User: A helix glutamate, with several binder residues gathered around it, stands out at this site on a lipoprotein from Sphingomonadales.

Target: MRPWILGSGLCLAPLLLAGCSGTHEPPRLTEKQTSELERALAGKVPGEKTSCVNRESQSNLTAISNSVLLYRVSRRLVYRNDLIGSCSGLSRGDTLIIRTWGSQYCRGDQITSADLMTGMVTGNCALGDFTPYRAPSK

Starting nanobody: EVQLVESGGGLVQPGGSLTLSCAASGFTFSDFLMAWYRQAPGKKRELVAGVFPGGDITYMDSVKGRFTISRDNAKNSVYLQMNSLRAEDTAVYYCAANNLQNPARNYWGQGTLVTVSS

Modelled complex:
């Protein structure tokens, strides 16, 4: 009787390249959002990222998209924050609520987006790292 | 692989002109903020000029009116025209790139030396 030896158990090498492709690419900004971002960053250039920034009394956080915030500190300094996750509704003007425990905004601080017309939470995300954009020295 | 290659540096007399070029490859050039930095001996690296994907331009004050940055998206290149050069402009000039869509890191060229001396 014939042995059936052939092909048994040769799960060869080609499968070694089939790693899990968990792509975590950030959402691409629309042309309108890119233009808004460029206008806000005009005259400034990026520096090294930091995980925390001081909360300033005359500063604000605004959304460019559901995943990108700007933190304006002064006329010479704006931080970009790429959120961990995304908060649905920020791009349409939902209210941004940040839970923080001190004098700084830090990576990992929880963010809630809310529609104040309905009182509904519309998204949950977190602060990422801050990229400073600074005007050049004179 | 991301590559930035500067060229055009050299020795020039005060009042002279040079054009620096930076050829870029390995990324979607039109998504990037492109910039020129310089570093003189014993000094910190400083921004000279930058240009956003949408065309907005930034200059440091000491080069305004003398230097002009431009980009050519079709050639994946950025240029720095330097006129009315002064001894204080002597430095290694670096091309830099930052992805406006995902600013995970800056990319740097190897630098090109500009020497302004009589």
């Amino acid at each position: 009787m014939r042995p059936w030896i052939l092909g048994s158990g040769l799960c060869l090498a080609p499968l070694l390249l089939a790693g899990c492709s968990g792509t975590h690419e950030p959402p691409r900004l629309t042309e309108k959002q890119t233009s808004e971002l460029e206008r806000a960053l005009a005259g400034k250039v990026p520096g090294e990222k930091t995980s925390c920034v001081n909360r300033e009394s005359q500063s604000n956080l605004t959304a460019i998209s559901n995943s990108v915030l700007l933190y304006r500190v002064s006329r010479r300094l704006v931080y970009r924050n790429d959120l961990i996750g995304s908060c649905s509704g920020l791009s349409r003007g939902d209210t941004l609520i940040i839970r923080t425990w001190g004098s700084q905004y830090c990576r990992g601080d929880q963010i809630t987006s809310a529609d104040l017309m309905t009182g509904m939470v519309t998204g949950n995300c977190a602060l990422g790292d801050f990229t400073p954009y600074r005007a050049p020295s004179k | 692989e991301v590559q930035l290659v500067e060229s055009g540096g050299g020795l020039v007399q005060p009042g002279g002109s040079l054009t620096l070029s930076c050829a870029a490859s390995g990324f979607t050039f039109s998504d990037f903020l492109m910039a020129w930095y310089r570093q003189a001996p014993g000094k910190k690296r400083e921004l000279v000029a930058g240009v956003f994907p949408g065309g907005d331009i930034t200059y440091m004050d000491s080069v305004k009116g003398r230097f002009t940055i431009s980009r050519d998206n079709a050639k994946n290149s950025v240029y720095l025209q330097m006129n009315s050069l002064r001894a204080e402009d002597t430095a290694v000039y670096y091309c830099a790139a930052n992805n406006l869509q995902n600013p995970a890191r800056n990319y740097w060229g190897q630098g090109t030396l500009v020497t302004v001396s009589s």

How do they meet?

Expert: That glutamate, target E38, lies against the binder's CDR2 and CDR3 loops, while CDR1 reaches target loop residues R28 and P46. Numbering is sequential along each chain, not an antibody scheme. Every structure here, and every gain, loss or tie, is computed rather than measured.

User: The first trial is F52->Y + N98->L. In CDR2, F52 rests on target E38 and L41, and in CDR3, N98 touches target P46. Is predicted binding enhanced?

Expert: No, it is greatly diminished, and the start remains the current lead. No reliable pose emerges, so contacts cannot show which substitution is responsible.

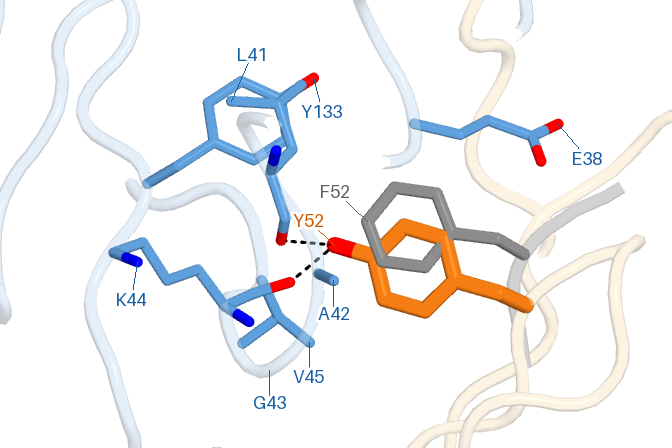
F52->Y near target E38 and L41, with the old side chain gray, the new one orange and target residues blue. Throughout, dashed lines are the polar contacts of just the one model drawn; the discussion ignores those that don't recur across predictions.

User: In CDR1, D31 forms a salt bridge with target R28, while CDR2's Y59 grazes target P136. Which is predicted to bind more tightly, D31->G + Y59->L or the current lead?

Expert: The lead, by far. The variant has no dependable placement. Losing the charge pair is a plausible cause, though Y59->L may contribute.

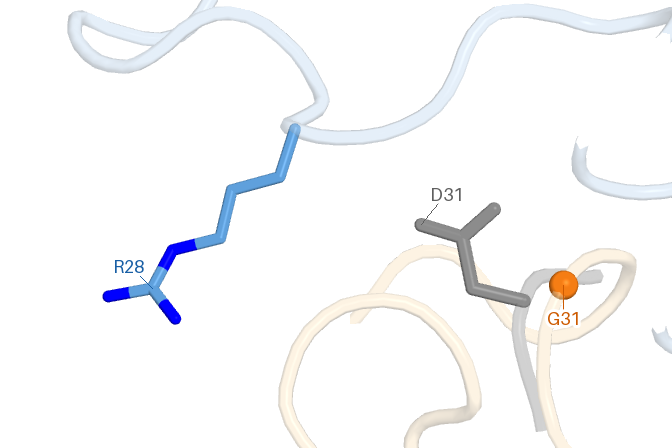
D31->G beside target R28.

User: T58 in CDR2 touches target G43 and P136 and hydrogen-bonds to that glycine's backbone. Does T58->Q reduce predicted affinity?

Expert: Yes, sharply, leaving the pose uncertain. Glutamine can form hydrogen bonds too, but is probably too long to replace threonine so close to the target backbone.

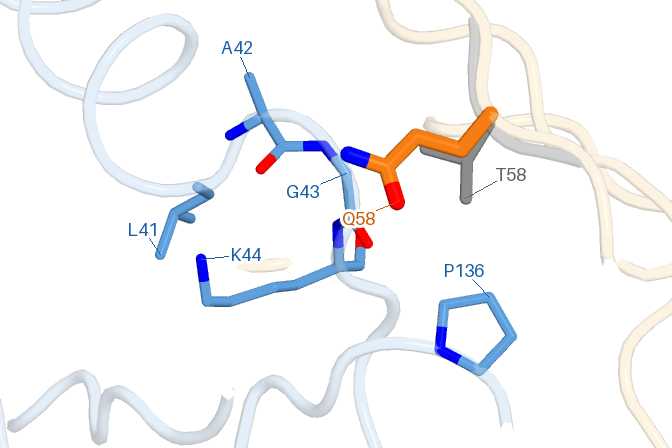
T58->Q laid onto the earlier pose, near target G43 and P136.

User: Q101 in CDR3 lies against target R28 and hydrogen-bonds with target L29, T34 and R80; binder Y59 skims target P136. Does Y59->W + Q101->W enhance modelled binding?

Expert: No, it falls steeply, and no convincing complex forms. Tryptophan may be too bulky for the glutamine's polar niche, but the two substitutions cannot be separated.

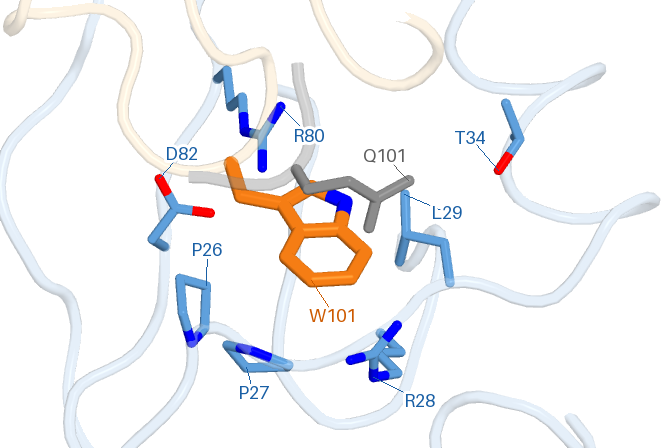
Q101->W among target R28, L29, T34 and R80.

User: Compare F52->L, which replaces the ring lying on target E38 and L41, with the current lead. Which has tighter predicted binding?

Expert: The lead, by a wide margin. The variant's position is unresolved. Leucine is still hydrophobic, so the broad, flat shape of phenylalanine seems to matter against this helix.

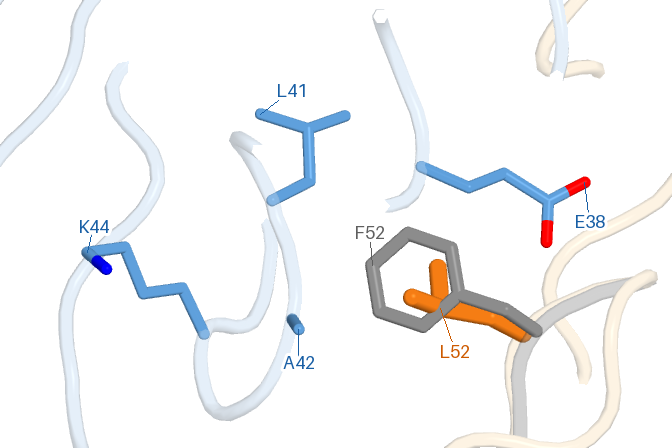
F52->L beside target E38 and L41.

User: Does N98->F, at the CDR3 position touching target P46, reduce expected affinity?

Expert: No, it raises it greatly, and this variant becomes the current lead. F98 still meets target P46, and aromatic rings often stack well on proline, which may explain the gain. The surrounding contacts also shift: binder N102 gains a hydrogen bond and R105 a salt bridge to target E25, and binder P103 reaches target D82. Binder L100 leaves target L37, and backbone hydrogen bonds from binder Q101 to target R80 and binder P103 to target K49 disappear.

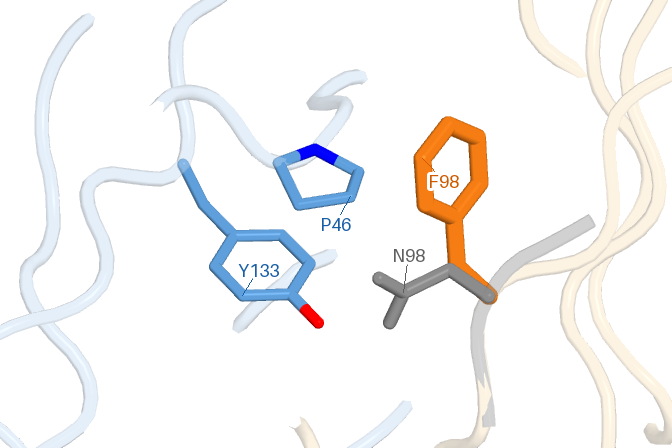
N98->F near target P46 and Y133.

User: L33 in CDR1 sits on target P46, and binder T58 on target G43 and P136. Is predicted binding enhanced by L33->N + T58->N?

Expert: No, it is much diminished, with no trustworthy pose. Polar amides may suit these largely nonpolar contacts poorly, though either substitution could dominate.

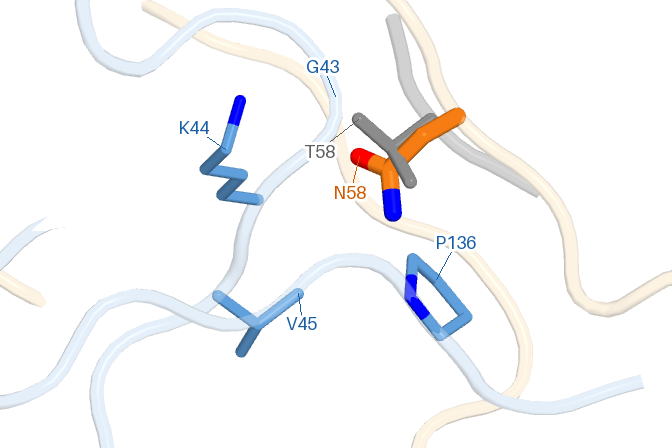
T58->N near target G43 and P136.

User: In CDR3, P103 contacts target R80 and D82, and R105 pairs with target E25. Which is modelled to bind more tightly, P103->M + R105->K or the current lead?

Expert: The lead, by a long way. M103 keeps the proline's contacts, adding target Y133 and backbone hydrogen bonds to target K49 and D82. Binder Y37 and T58 gain contacts too. However, K105 has no steady partner, binder N102 loses target E25, and binder P53 leaves target E38. Those losses, or the loss of proline's rigidity, may outweigh the additions.

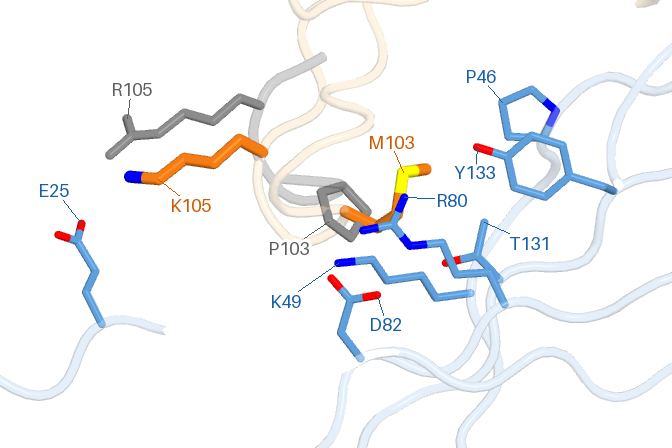
P103->M + R105->K with target E25, K49, R80, D82 and Y133.

User: P53 in CDR2 and L100 in CDR3 both touch target E38, and the L100 backbone hydrogen-bonds to target R80. Does P53->V + L100->R reduce predicted affinity?

Expert: Yes, severely, and no pose is credible. Arginine might be repelled by target R80, or valine might reshape CDR2.

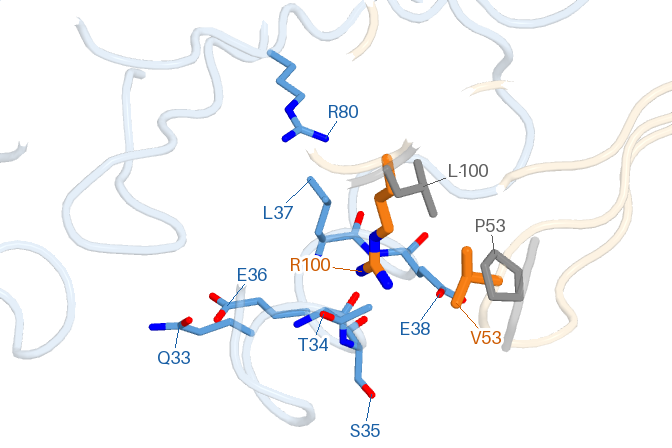
P53->V + L100->R laid onto the earlier pose, near target E38 and R80.

User: Does F52->Y alone, on the ring against target E38 and L41, enhance computed binding?

Expert: No, it drops heavily, without a settled pose. Tyrosine adds only a hydroxyl, which suggests that this spot lacks either room or a hydrogen-bond partner for it.

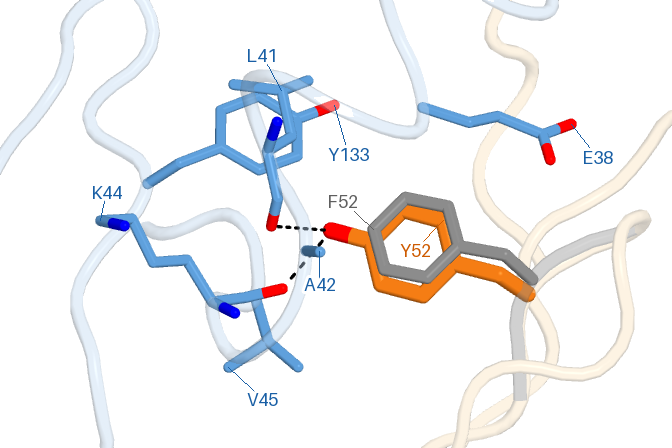
F52->Y among target E38, L41, V45 and Y133.

User: D31->S replaces the binder's salt-bridge partner for target R28. Is the variant or the current lead expected to bind more tightly?

Expert: The lead, by far. The variant cannot be placed reliably. Serine is polar but neutral, so the missing charge is the likely cause.

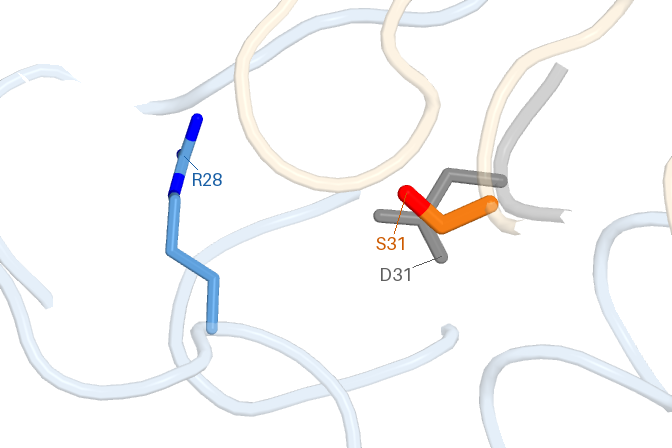
D31->S beside target R28.

User: Binder L100 leans on target E38, with its backbone bonded to target R80. Does L100->Q reduce modelled affinity?

Expert: Yes, greatly, and the arrangement becomes uncertain. Glutamine could make the same backbone bond, so leucine's nonpolar side chain probably matters.

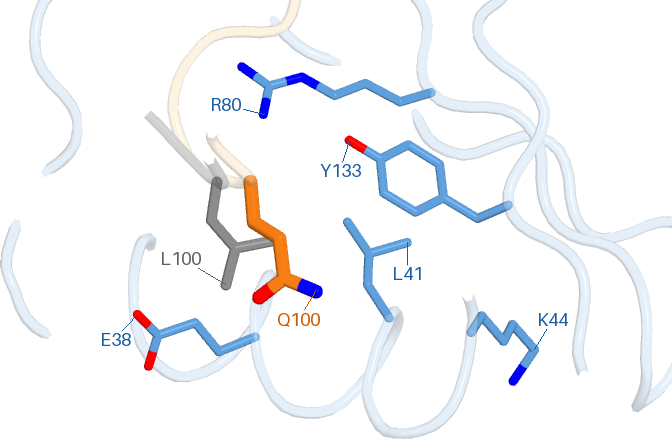
L100->Q near target E38, L41 and R80.

User: Binder F98 covers target P46, and binder P103 meets target R80 and D82. Is predicted binding enhanced by F98->G + P103->E?

Expert: No, it is far weaker, with no clear pose. Glycine removes the ring and glutamate may repel target D82; either could be costly.

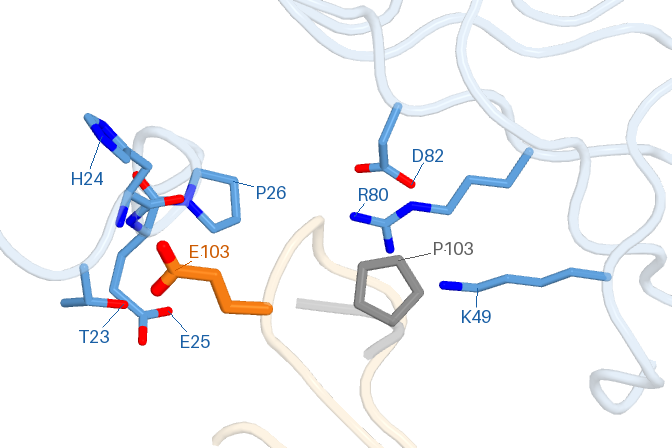
P103->E laid onto the earlier pose, near target K49, R80 and D82.

User: D31->E lengthens the binder acid paired with target R28. Which has tighter computed binding, this variant or the current lead?

Expert: The lead does, plainly, though the gap is smaller than with serine. E31 keeps the salt bridge, but binder N102 loses its hydrogen bond to target E25. Charge seems to preserve part of the benefit, with aspartate's shorter reach perhaps fitting better.

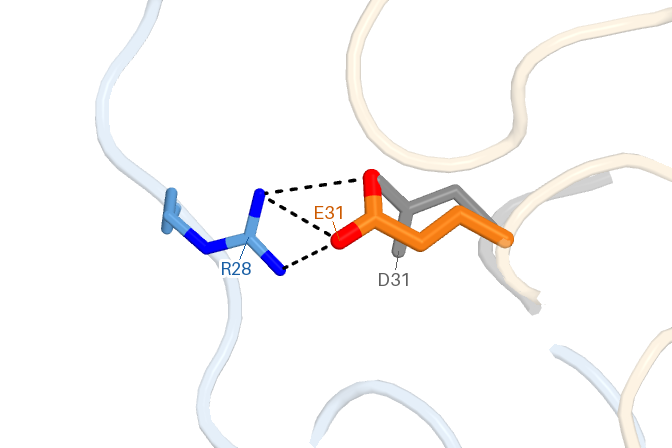
D31->E beside target R28.

User: Binder F52 touches target E38 and L41, and binder T58 touches target G43 and P136. Does F52->L + T58->R reduce predicted affinity?

Expert: Yes, drastically, and no dependable complex emerges. F52->L is already harmful alone in the starting design, so arginine's share is unknown.

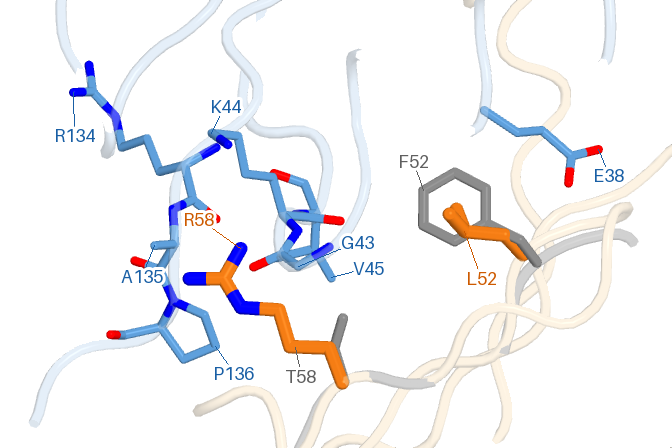
F52->L + T58->R laid onto the earlier pose, near target E38, G43 and P136.

User: Binder P53 rests on target E38, while binder Q101 touches target R28 and hydrogen-bonds to target T34 and the L29 backbone. Does P53->K + Q101->Y enhance expected binding?

Expert: No, it is greatly diminished, and the pose is unresolved. An aromatic ring may disrupt the glutamine's hydrogen bonds, though losing the proline could matter as much.

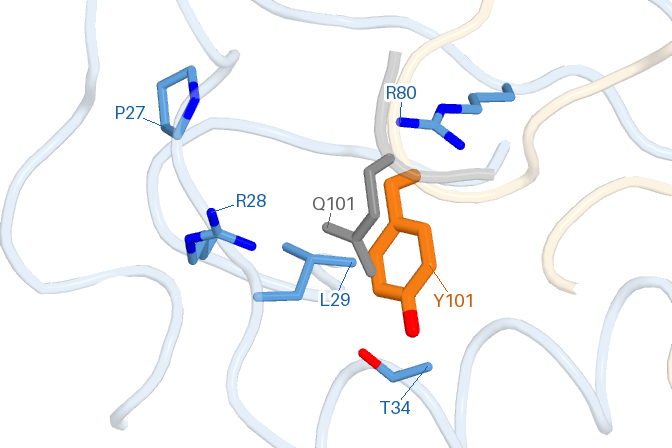
Q101->Y among target R28, L29 and T34.

User: D56 in CDR2 touches target A42, and N99 in CDR3 just brushes target R80. Which is predicted to bind more tightly, D56->Y + N99->D or the current lead?

Expert: The variant, which becomes the current lead. Y56 spreads across target E38, R39 and A42, D99 has no steady target contact, and binder N102 loses its hydrogen bond to target E25. Covering more helix while removing an acid near target E38 may help, but neither substitution is tested alone.

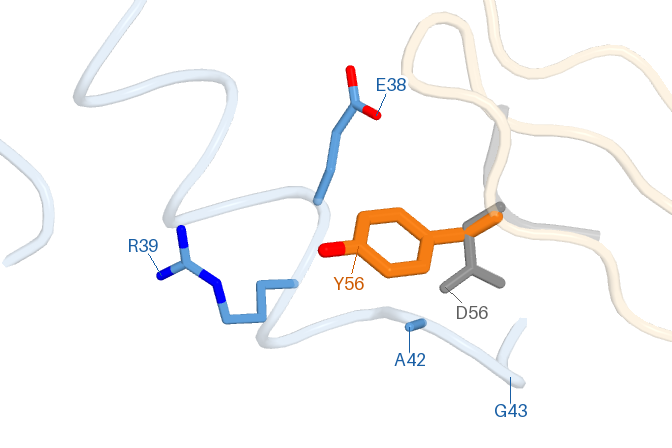
D56->Y beside target E38, R39 and A42.

User: In this lead, binder D31 still pairs with target R28. Does D31->S reduce modelled affinity here?

Expert: Yes, by a large margin. S31 makes no lasting target contact. Binder Q101 trades packing against target R28 for hydrogen bonds with it and contact with target P27, while binder N102 leaves target P26. That rearrangement apparently cannot replace the salt bridge.

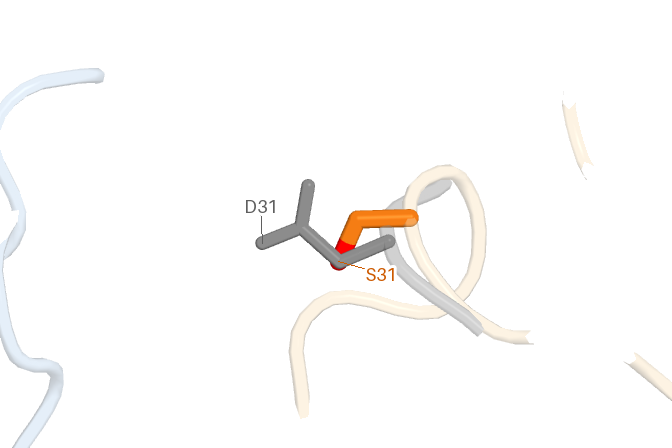
D31->S, with the old binder laid onto the new pose.

User: Which design ranks highest overall, and what does this target want?

Expert: The design carrying N98->F + D56->Y + N99->D, predicted to bind far better than the start: EVQLVESGGGLVQPGGSLTLSCAASGFTFSDFLMAWYRQAPGKKRELVAGVFPGGYITYMDSVKGRFTISRDNAKNSVYLQMNSLRAEDTAVYYCAAFDLQNPARNYWGQGTLVTVSS

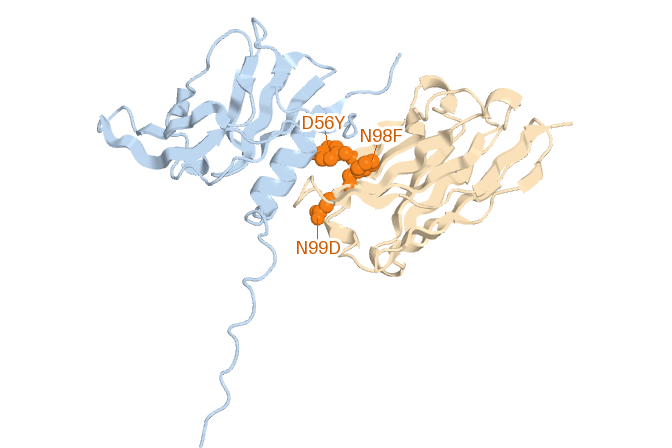
The whole final complex, target pale blue and binder pale orange, with side chains that differ from the start as orange spheres.

The predictions favor an acid at binder position 31, preferably aspartate, facing target R28. They favor phenylalanine both at 52, against the helix at target E38 and L41, and at 98, on target P46. Binder position 58 suits a compact threonine by target G43, and 100 a nonpolar leucine by target E38.

Support is less direct for binder Y56 on the helix, D99, L33 on target P46, Q101 bonding to target L29 and T34, R105 pairing with target E25, and the prolines at 53 and 103, since these change only in pairs.

The predictions argue against neutralizing binder position 31, putting leucine or tyrosine at 52, or putting glutamine at 58 or 100. Even a chemically similar replacement can be costly here, and added contacts alone do not ensure tighter predicted binding.